Variants of a minibinder against a bacterial acyl-CoA thioesterase

A phenylalanine whose backbone was open to strand pairing marked one end of the binding site on the target, a bacterial acyl-CoA thioesterase. The starting binder was a 94-residue minibinder. All structures and binding changes described here were predicted by computation, and none was observed experimentally.

Target sequence: MKIFSYTTCIREHHLDGFGHVNNATYLELFEEARWEVITQGGYSWNDVQKERKGPVILELSVQFKKELLVREKIRIETQCVSYERVVAELEQKIFNEANELCTVARFKFALFDMEKRKLLKPTERWLKALGL

Starting binder sequence: NEIREATRVVEIAGMTFRRTRRLDFNPRTGVPIETIVIVGLEARRYVDAYLRGDDLNSPDALADKAAILAYFDARRNGRFPYVEAFREAQKLLQ

The two are predicted to dock like this:
Amino acid sequence: MKIFSYTTCIREHHLDGFGHVNNATYLELFEEARWEVITQGGYSWNDVQKERKGPVILELSVQFKKELLVREKIRIETQCVSYERVVAELEQKIFNEANELCTVARFKFALFDMEKRKLLKPTERWLKALGL
Amino acid sequence: NEIREATRVVEIAGMTFRRTRRLDFNPRTGVPIETIVIVGLEARRYVDAYLRGDDLNSPDALADKAAILAYFDARRNGRFPYVEAFREAQKLLQ
């Protein structure tokens, strides 16, 4: 399965009033990395907005192993680790400049069709976009 | 070493999320290791019922489906409920 890589830098606006990267900011960073995957798979933002389909979250887990530092370059790896029937599982990992594993996220979701009001099996295009 | 857990429930756009926070400490370094788990209760129940082959027209399944649809209806009104769920999880991660 393909591993996608996204690189960015921790900036001052990521910090809370105590100088730490806010835990919820990690979710925003993970989301940026997921959009990179979607875009590389050929889905535009407009394509996603036109469809009456979207993910519902079954479970999200985040393990914080090491703090991220301001002005530090980070790498976020994203991988679809399983897609069985209607349930997808993504893993996202954040590495710091020293290549240390700082944060691990696991995220299970299913796609839902609002028009047909039912759960969706993935298309071949969607599986390919997830690197399967 | 003792493992500390705390659980909270939060409603976001008509869906219910259960947050469990666990704190461990690396015995060698003393560094805390935090794990946060968030479960979407209606979505998990509905998908589990689907996977079991249950009747998805039962009152319980229909209620879970209605919560899922209400969540996406908020998305259609120019918001991204999926993104908003993660932003509201910001409160759950704090």

That phenylalanine, target Phe64, paired backbone to backbone with Glu34 in the binder's third strand. Binder Ile36, Ile38 and Gly40 continued the pairing with target Val62, Leu60 and Leu58. The binder's first two helices covered target Val56, Phe112 and Leu119, while its third reached toward target Leu27. Each trial was made from, and compared with, the best design so far, termed the reference.

Trial 1. In silico, I36V with F86M did not alter affinity for the target. In the binder's third strand, the smaller Val36 kept the backbone bond to target Val62 and the packing against Phe64. In the third helix, Met86 retained the ring's contact with target Leu27 but exchanged Ile57, Leu60 and Phe107 for Asn23 and Ala24. The starting design remained the reference.

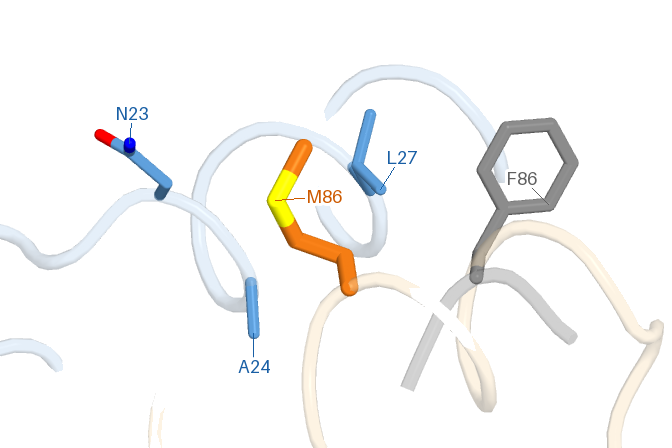
F86M beside target Asn23, Ala24 and Leu27, with the old binder overlaid on the new pose, the old side chain gray, the new one orange and target residues blue. Here and below, any dashes link polar atoms that lie close in one sampled model; the text goes by what most predictions agree on, which may be fewer bonds.

Trial 2. Carrying Y82F and F86L, the binder was predicted to bind as before. Without its hydroxyl, the ring at binder position 82 in the third helix moved from target Pro55 to Ile57 and Leu60, while Leu86 kept only target Leu27. Phe82 may have compensated by covering surface that Phe86 had vacated.

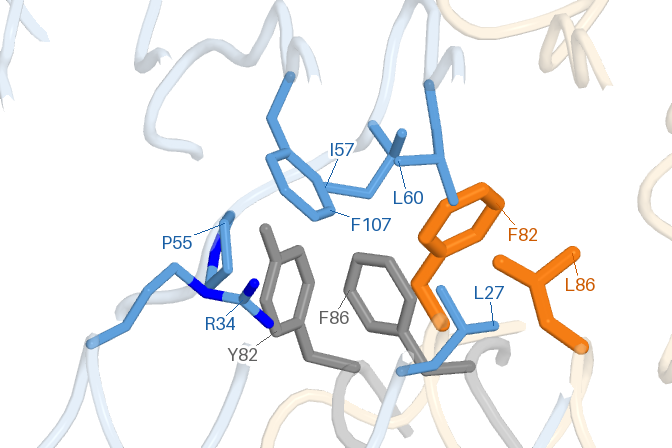
Y82F and F86L with target Leu27, Arg34, Pro55, Ile57, Leu60 and Phe107.

Trial 3. F86M alone was computed to be binding-neutral. The methionine again lay against target Asn23, Ala24 and Leu27, and binder Leu93 stopped packing against Asn23 and Leu27. A flexible nonpolar chain apparently served as well as the aromatic ring.

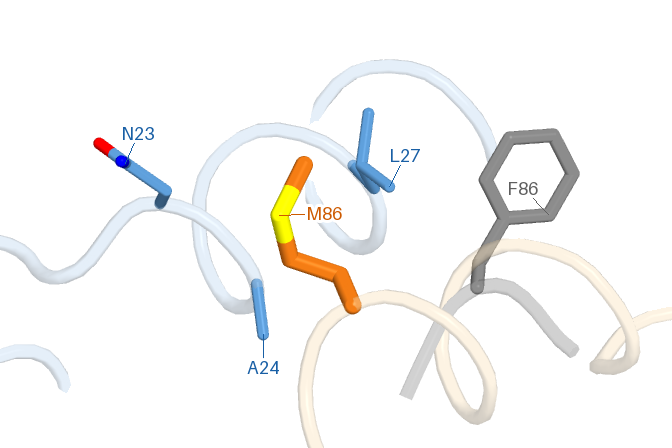
F86M with target Asn23, Ala24 and Leu27, the old binder overlaid on the new pose.

Trial 4. In silico, Q94R left affinity about the same. Neither glutamine nor arginine at the binder's terminus held a steady contact with the target, so the added charge had no partner. Binder Gln90 gained a hydrogen bond to the backbone of target Ala24, without evident benefit.

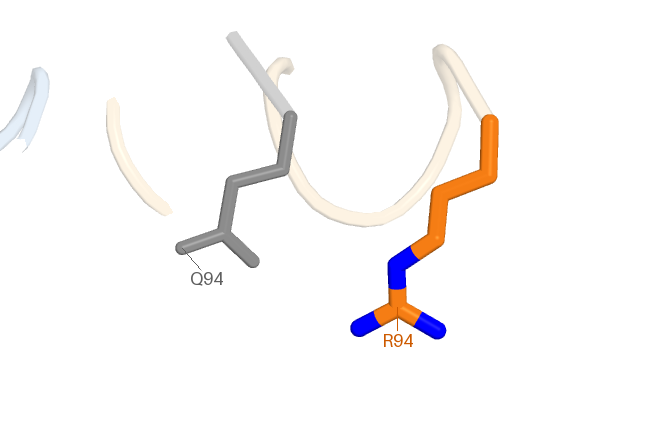
Q94R after superposition, with no target residue near enough to draw.

Trial 5. With P32L and R76W, the binder was predicted to bind the target more readily. In the third strand, Pro32 had made no lasting contact, and Leu32 only grazed target Phe64 and Lys65. Position 76 in the second helix engaged the target neither before nor after. Elsewhere, binder Leu69 gained target Met114, and binder Tyr82 moved from target Pro55 to Val48 and Leu111. This trial alone could not apportion the gain. Both mutations were carried into the new reference.

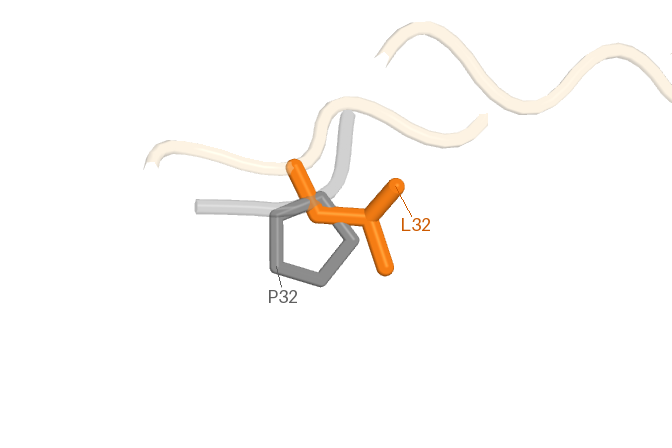
P32L, with no target residue near enough to draw.

Trial 6. The reversion W76R was binding-neutral in the model. Like the tryptophan, the restored arginine found no stable partner on the target. Because this variant differed from the start only by P32L, it pointed to Leu32 as the source of the preceding gain. Proline restricts the backbone and lacks an amide hydrogen, so replacing it may have steadied the pairing strand. The reference kept Trp76.

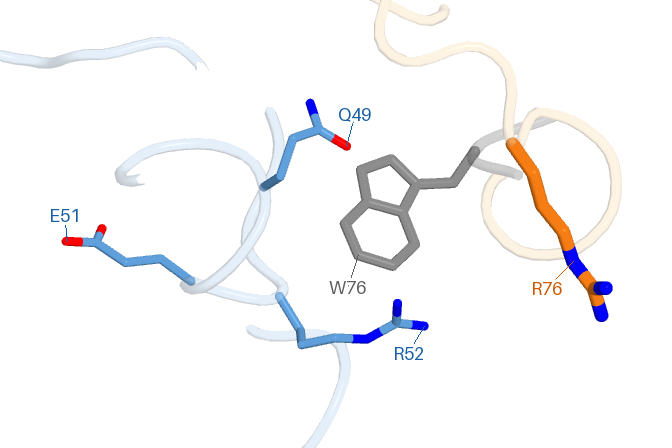
W76R with target Gln49, Glu51 and Arg52.

Trial 7. In silico, I38Y with R87E made no appreciable difference to affinity. Binder Tyr38 preserved both the backbone bond and the packing that isoleucine had made with target Leu60. In the third helix, Arg87 had formed a salt bridge with target Glu31, whereas Glu87 sat near the like charge of target Glu28. Either this cost little or other changes offset it.

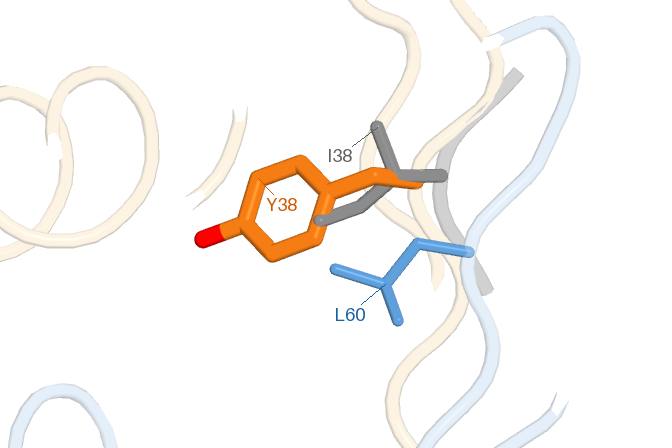
I38Y beside target Leu60.

Trial 8. Bearing F86S, the binder was expected to bind as before. In this reference, binder Phe86 rested against target Arg34, Pro55, Ile57, Phe107 and Phe109, whereas the small, polar serine merely brushed Glu28. The salt bridge from binder Arg87 was also lost. The contacts did not explain why so much could be given up.

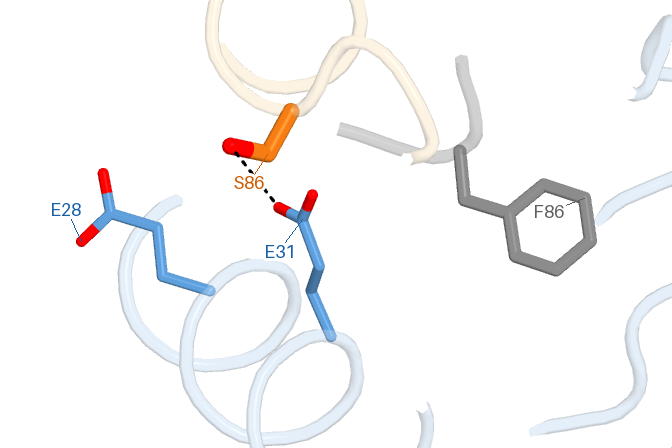
F86S after superposition, with target Glu28 and Glu31.

Trial 9. F80D with Y82D was predicted to be binding-neutral. In a binder loop, position 80 left target Val48 for Glu31 and a salt bridge with Arg34. Position 82 gave up target Val48, Leu111, Trp126 and a hydrogen bond to Glu51, and instead bridged to Arg34 beside Ile57 and Phe107. The pose shifted, and the new charge pairing may have balanced the lost aromatic packing.

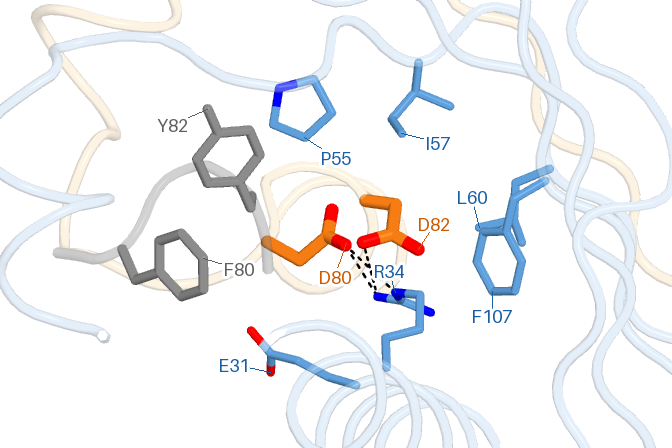
F80D and Y82D after superposition, with target residues including Glu31, Arg34, Ile57 and Phe107.

Trial 10. In silico, I36V alone did not change affinity. Binder Val36 kept the backbone bond to target Val62. Isoleucine and valine are both β-branched and favor strands, which probably made them interchangeable here.

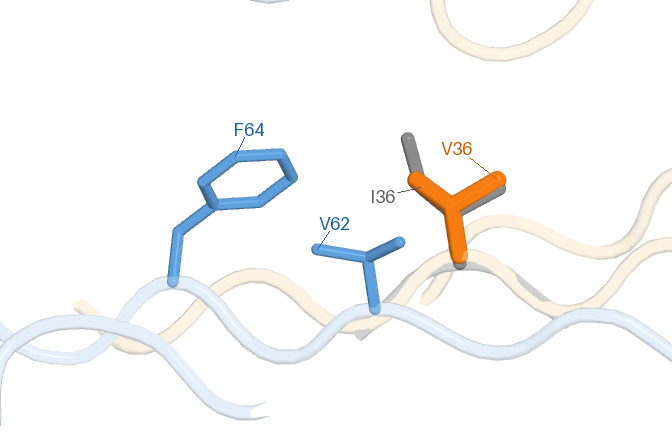
I36V with target Val62 and Phe64.

Trial 11. With V39N and G78S, the binder was modelled as binding much as before. Valine and asparagine at binder strand position 39 both only skimmed target Leu58 and Glu59, and loop position 78 had no steady contact in either form. The polar replacements apparently had little to disturb.

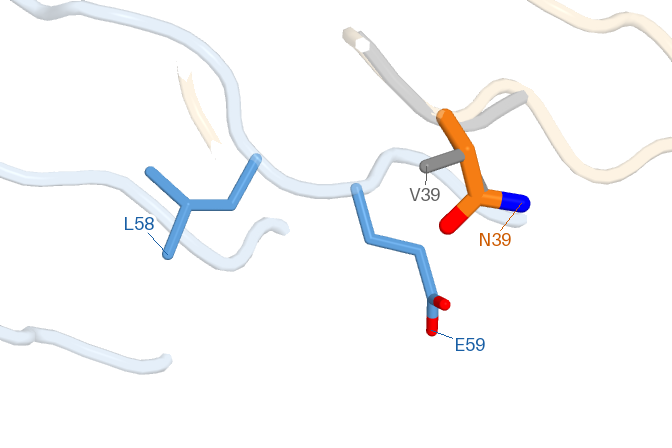
V39N with target Leu58 and Glu59.

Trial 12. Q90E was neutral for predicted binding. This residue of the binder's third helix stayed against target Leu27, Leu60 and Phe107, and its hydrogen bond to target Arg34 became a salt bridge. The cost of placing a charge beside nonpolar groups may have cancelled the attraction.

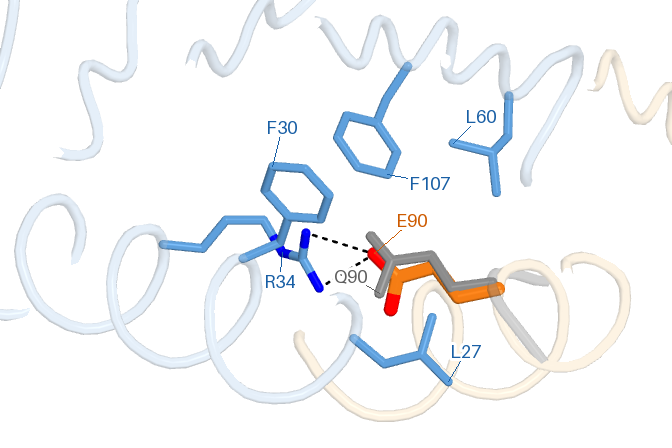
Q90E with target Leu27, Phe30, Arg34, Leu60 and Phe107.

Trial 13. In silico, I33V left affinity essentially unchanged. In the binder's third strand, valine kept the contact with target Gln63 and added one with Lys65. Packing against these flexible, polar side chains seemed insensitive to the loss of a single carbon.

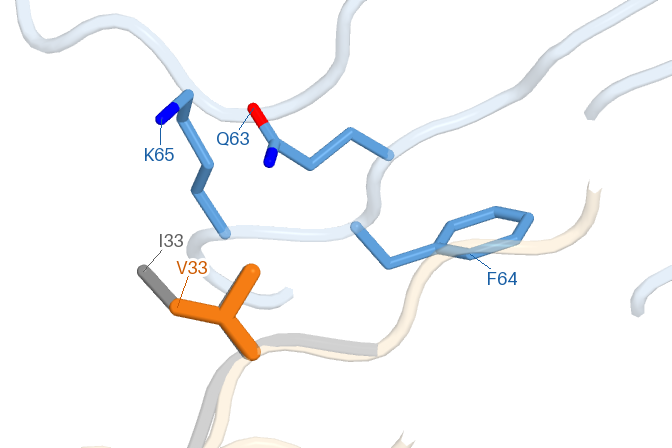
I33V with target Gln63, Phe64 and Lys65.

Trial 14. Carrying A85M, the binder was predicted to bind about as readily as the reference. Alanine in the third helix had touched target Pro55, and the longer methionine also reached Val56 and Ile57. The chemistry suited this nonpolar stretch, and the contacts did not reveal why no gain followed.

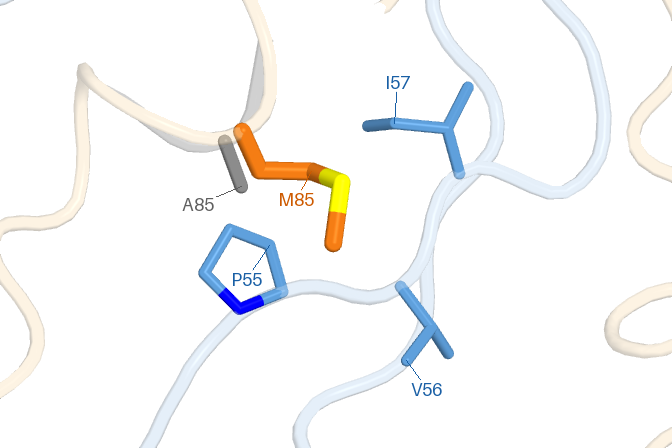
A85M with target Pro55, Val56 and Ile57.

Trial 15. F72A with Y82Q was computed to be binding-neutral. Phe72 in the binder's second helix had covered target Gly54, Pro55, Val56 and Met114, of which alanine kept only Met114. Binder Gln82 held none of the tyrosine's contacts. The pose shifted and binder Arg75 formed a salt bridge with target Glu31, so rearrangement may have absorbed the loss of both rings.

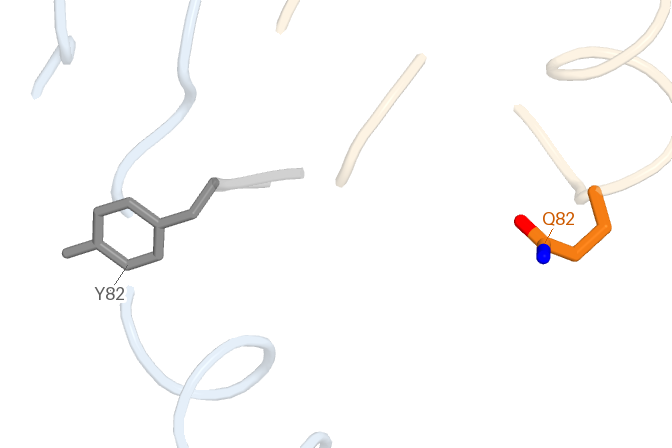
Y82Q after superposition, with no target residue near enough to draw.

Trial 16. In silico, W76Q with F86Q did not alter affinity. Binder position 76 still lacked a steady contact, and Gln86 traded the ring's broad packing for a glancing approach to target Glu28. As with serine, the result suggested that position 86 did not need to be hydrophobic.

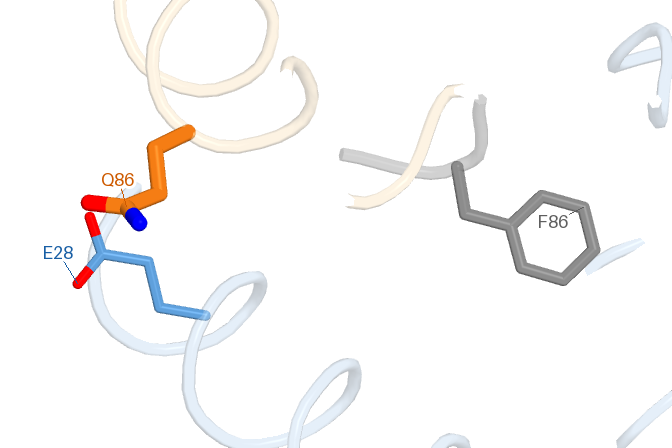
F86Q after superposition, with target Glu28.

Trial 17. With Y46N, the binder was predicted to bind the target more readily. Tyr46 in the first helix had packed against target Phe112 and Leu119, which the shorter asparagine scarcely reached. The pose shifted: target Phe112 lost binder Lys65 and Leu69 but gained binder Phe72, while binder Tyr71 met target Val56 and binder Val39 met target Glu59. Removing the bulky ring may have let the second helix settle more favorably on this nonpolar patch. Y46N joined P32L and R76W in the new reference.

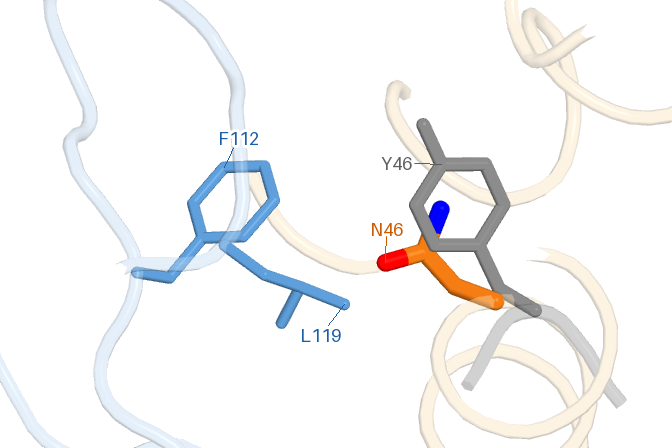
Y46N with target Phe112 and Leu119.

Trial 18. V39Y with Q90N was a large loss for predicted binding. Binder Tyr39 lay against target Glu59, as valine had. Gln90 had packed against target Asn23, but the shorter Asn90 hardly reached Asn23 or Ala24. Binder Tyr71 also lost target Val56, and binder Tyr82 lost target Leu27 and Leu60. Added bulk on the strand or reduced reach in the helix may have unsettled the pose, but neither mutation was tested alone. The reference was retained.

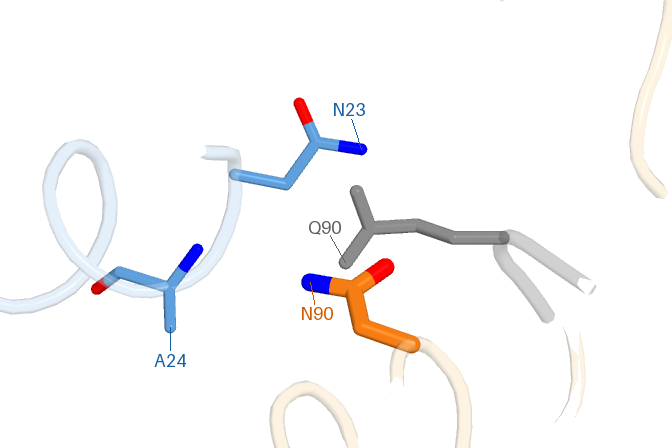
Q90N after superposition, with target Asn23 and Ala24.

Trial 19. In silico, F80N with F86M left affinity about the same. Binder Phe80 had no steady contact in this reference, whereas Asn80 hydrogen-bonded to target Glu31. Binder Met86 kept target Asn23 and Leu27 and exchanged Val62 and Phe64 for Ala24, in line with the earlier tolerance of methionine. Neither mutation was carried forward.

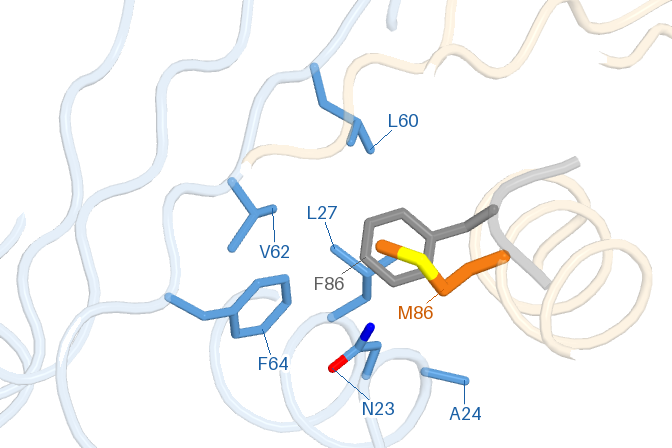
F86M with target Asn23, Ala24, Leu27, Leu60, Val62 and Phe64.

The best design overall was that of trial 17, which carried P32L, Y46N and R76W and ranked far above the start in predicted binding. Its interface was modelled with confidence.

Final binder sequence: NEIREATRVVEIAGMTFRRTRRLDFNPRTGVLIETIVIVGLEARRNVDAYLRGDDLNSPDALADKAAILAYFDARWNGRFPYVEAFREAQKLLQ

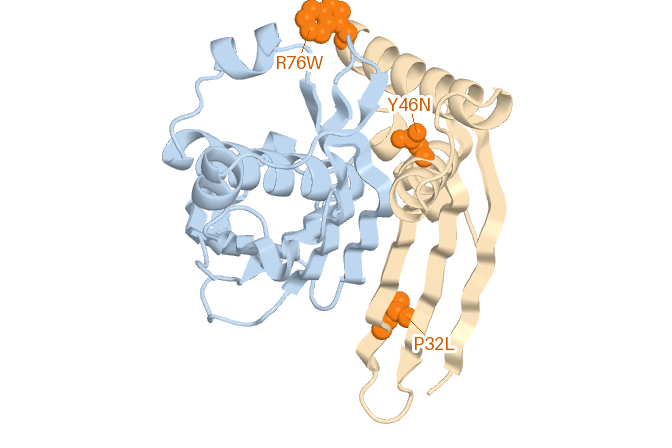
The whole final complex, with the target pale blue, the binder pale orange and the side chains that differ from the start as orange spheres.

Taken together, the predictions favored a binder that paired a strand with target Leu58, Leu60, Val62 and Phe64 through the backbone of binder positions 40, 38, 36 and 34. Side chains along that strand had some latitude, with valine accepted at 33 and 36 and tyrosine at 38, but leucine was preferred to proline at 32. Beside the strand, binder Ala43, Val47, Tyr50, Ile68, Leu69, Tyr71 and Phe72 supplied aliphatic and aromatic cover for the patch around target Val56, Phe112, Met114 and Leu119, although the Phe72 ring was dispensable in an earlier reference. At binder position 46, the smaller asparagine was favored over tyrosine despite making less contact itself.

The binder's third helix laid Tyr82, Val83 and Phe86 against target Leu27, but its contacts varied between designs, and positions 82 and 86 accepted both polar and nonpolar replacements. Extra packing or salt bridges in that region brought no predicted gain. The predictions argued against proline at binder position 32, tyrosine at 46 and, most strongly, the combination of tyrosine at 39 with asparagine at 90.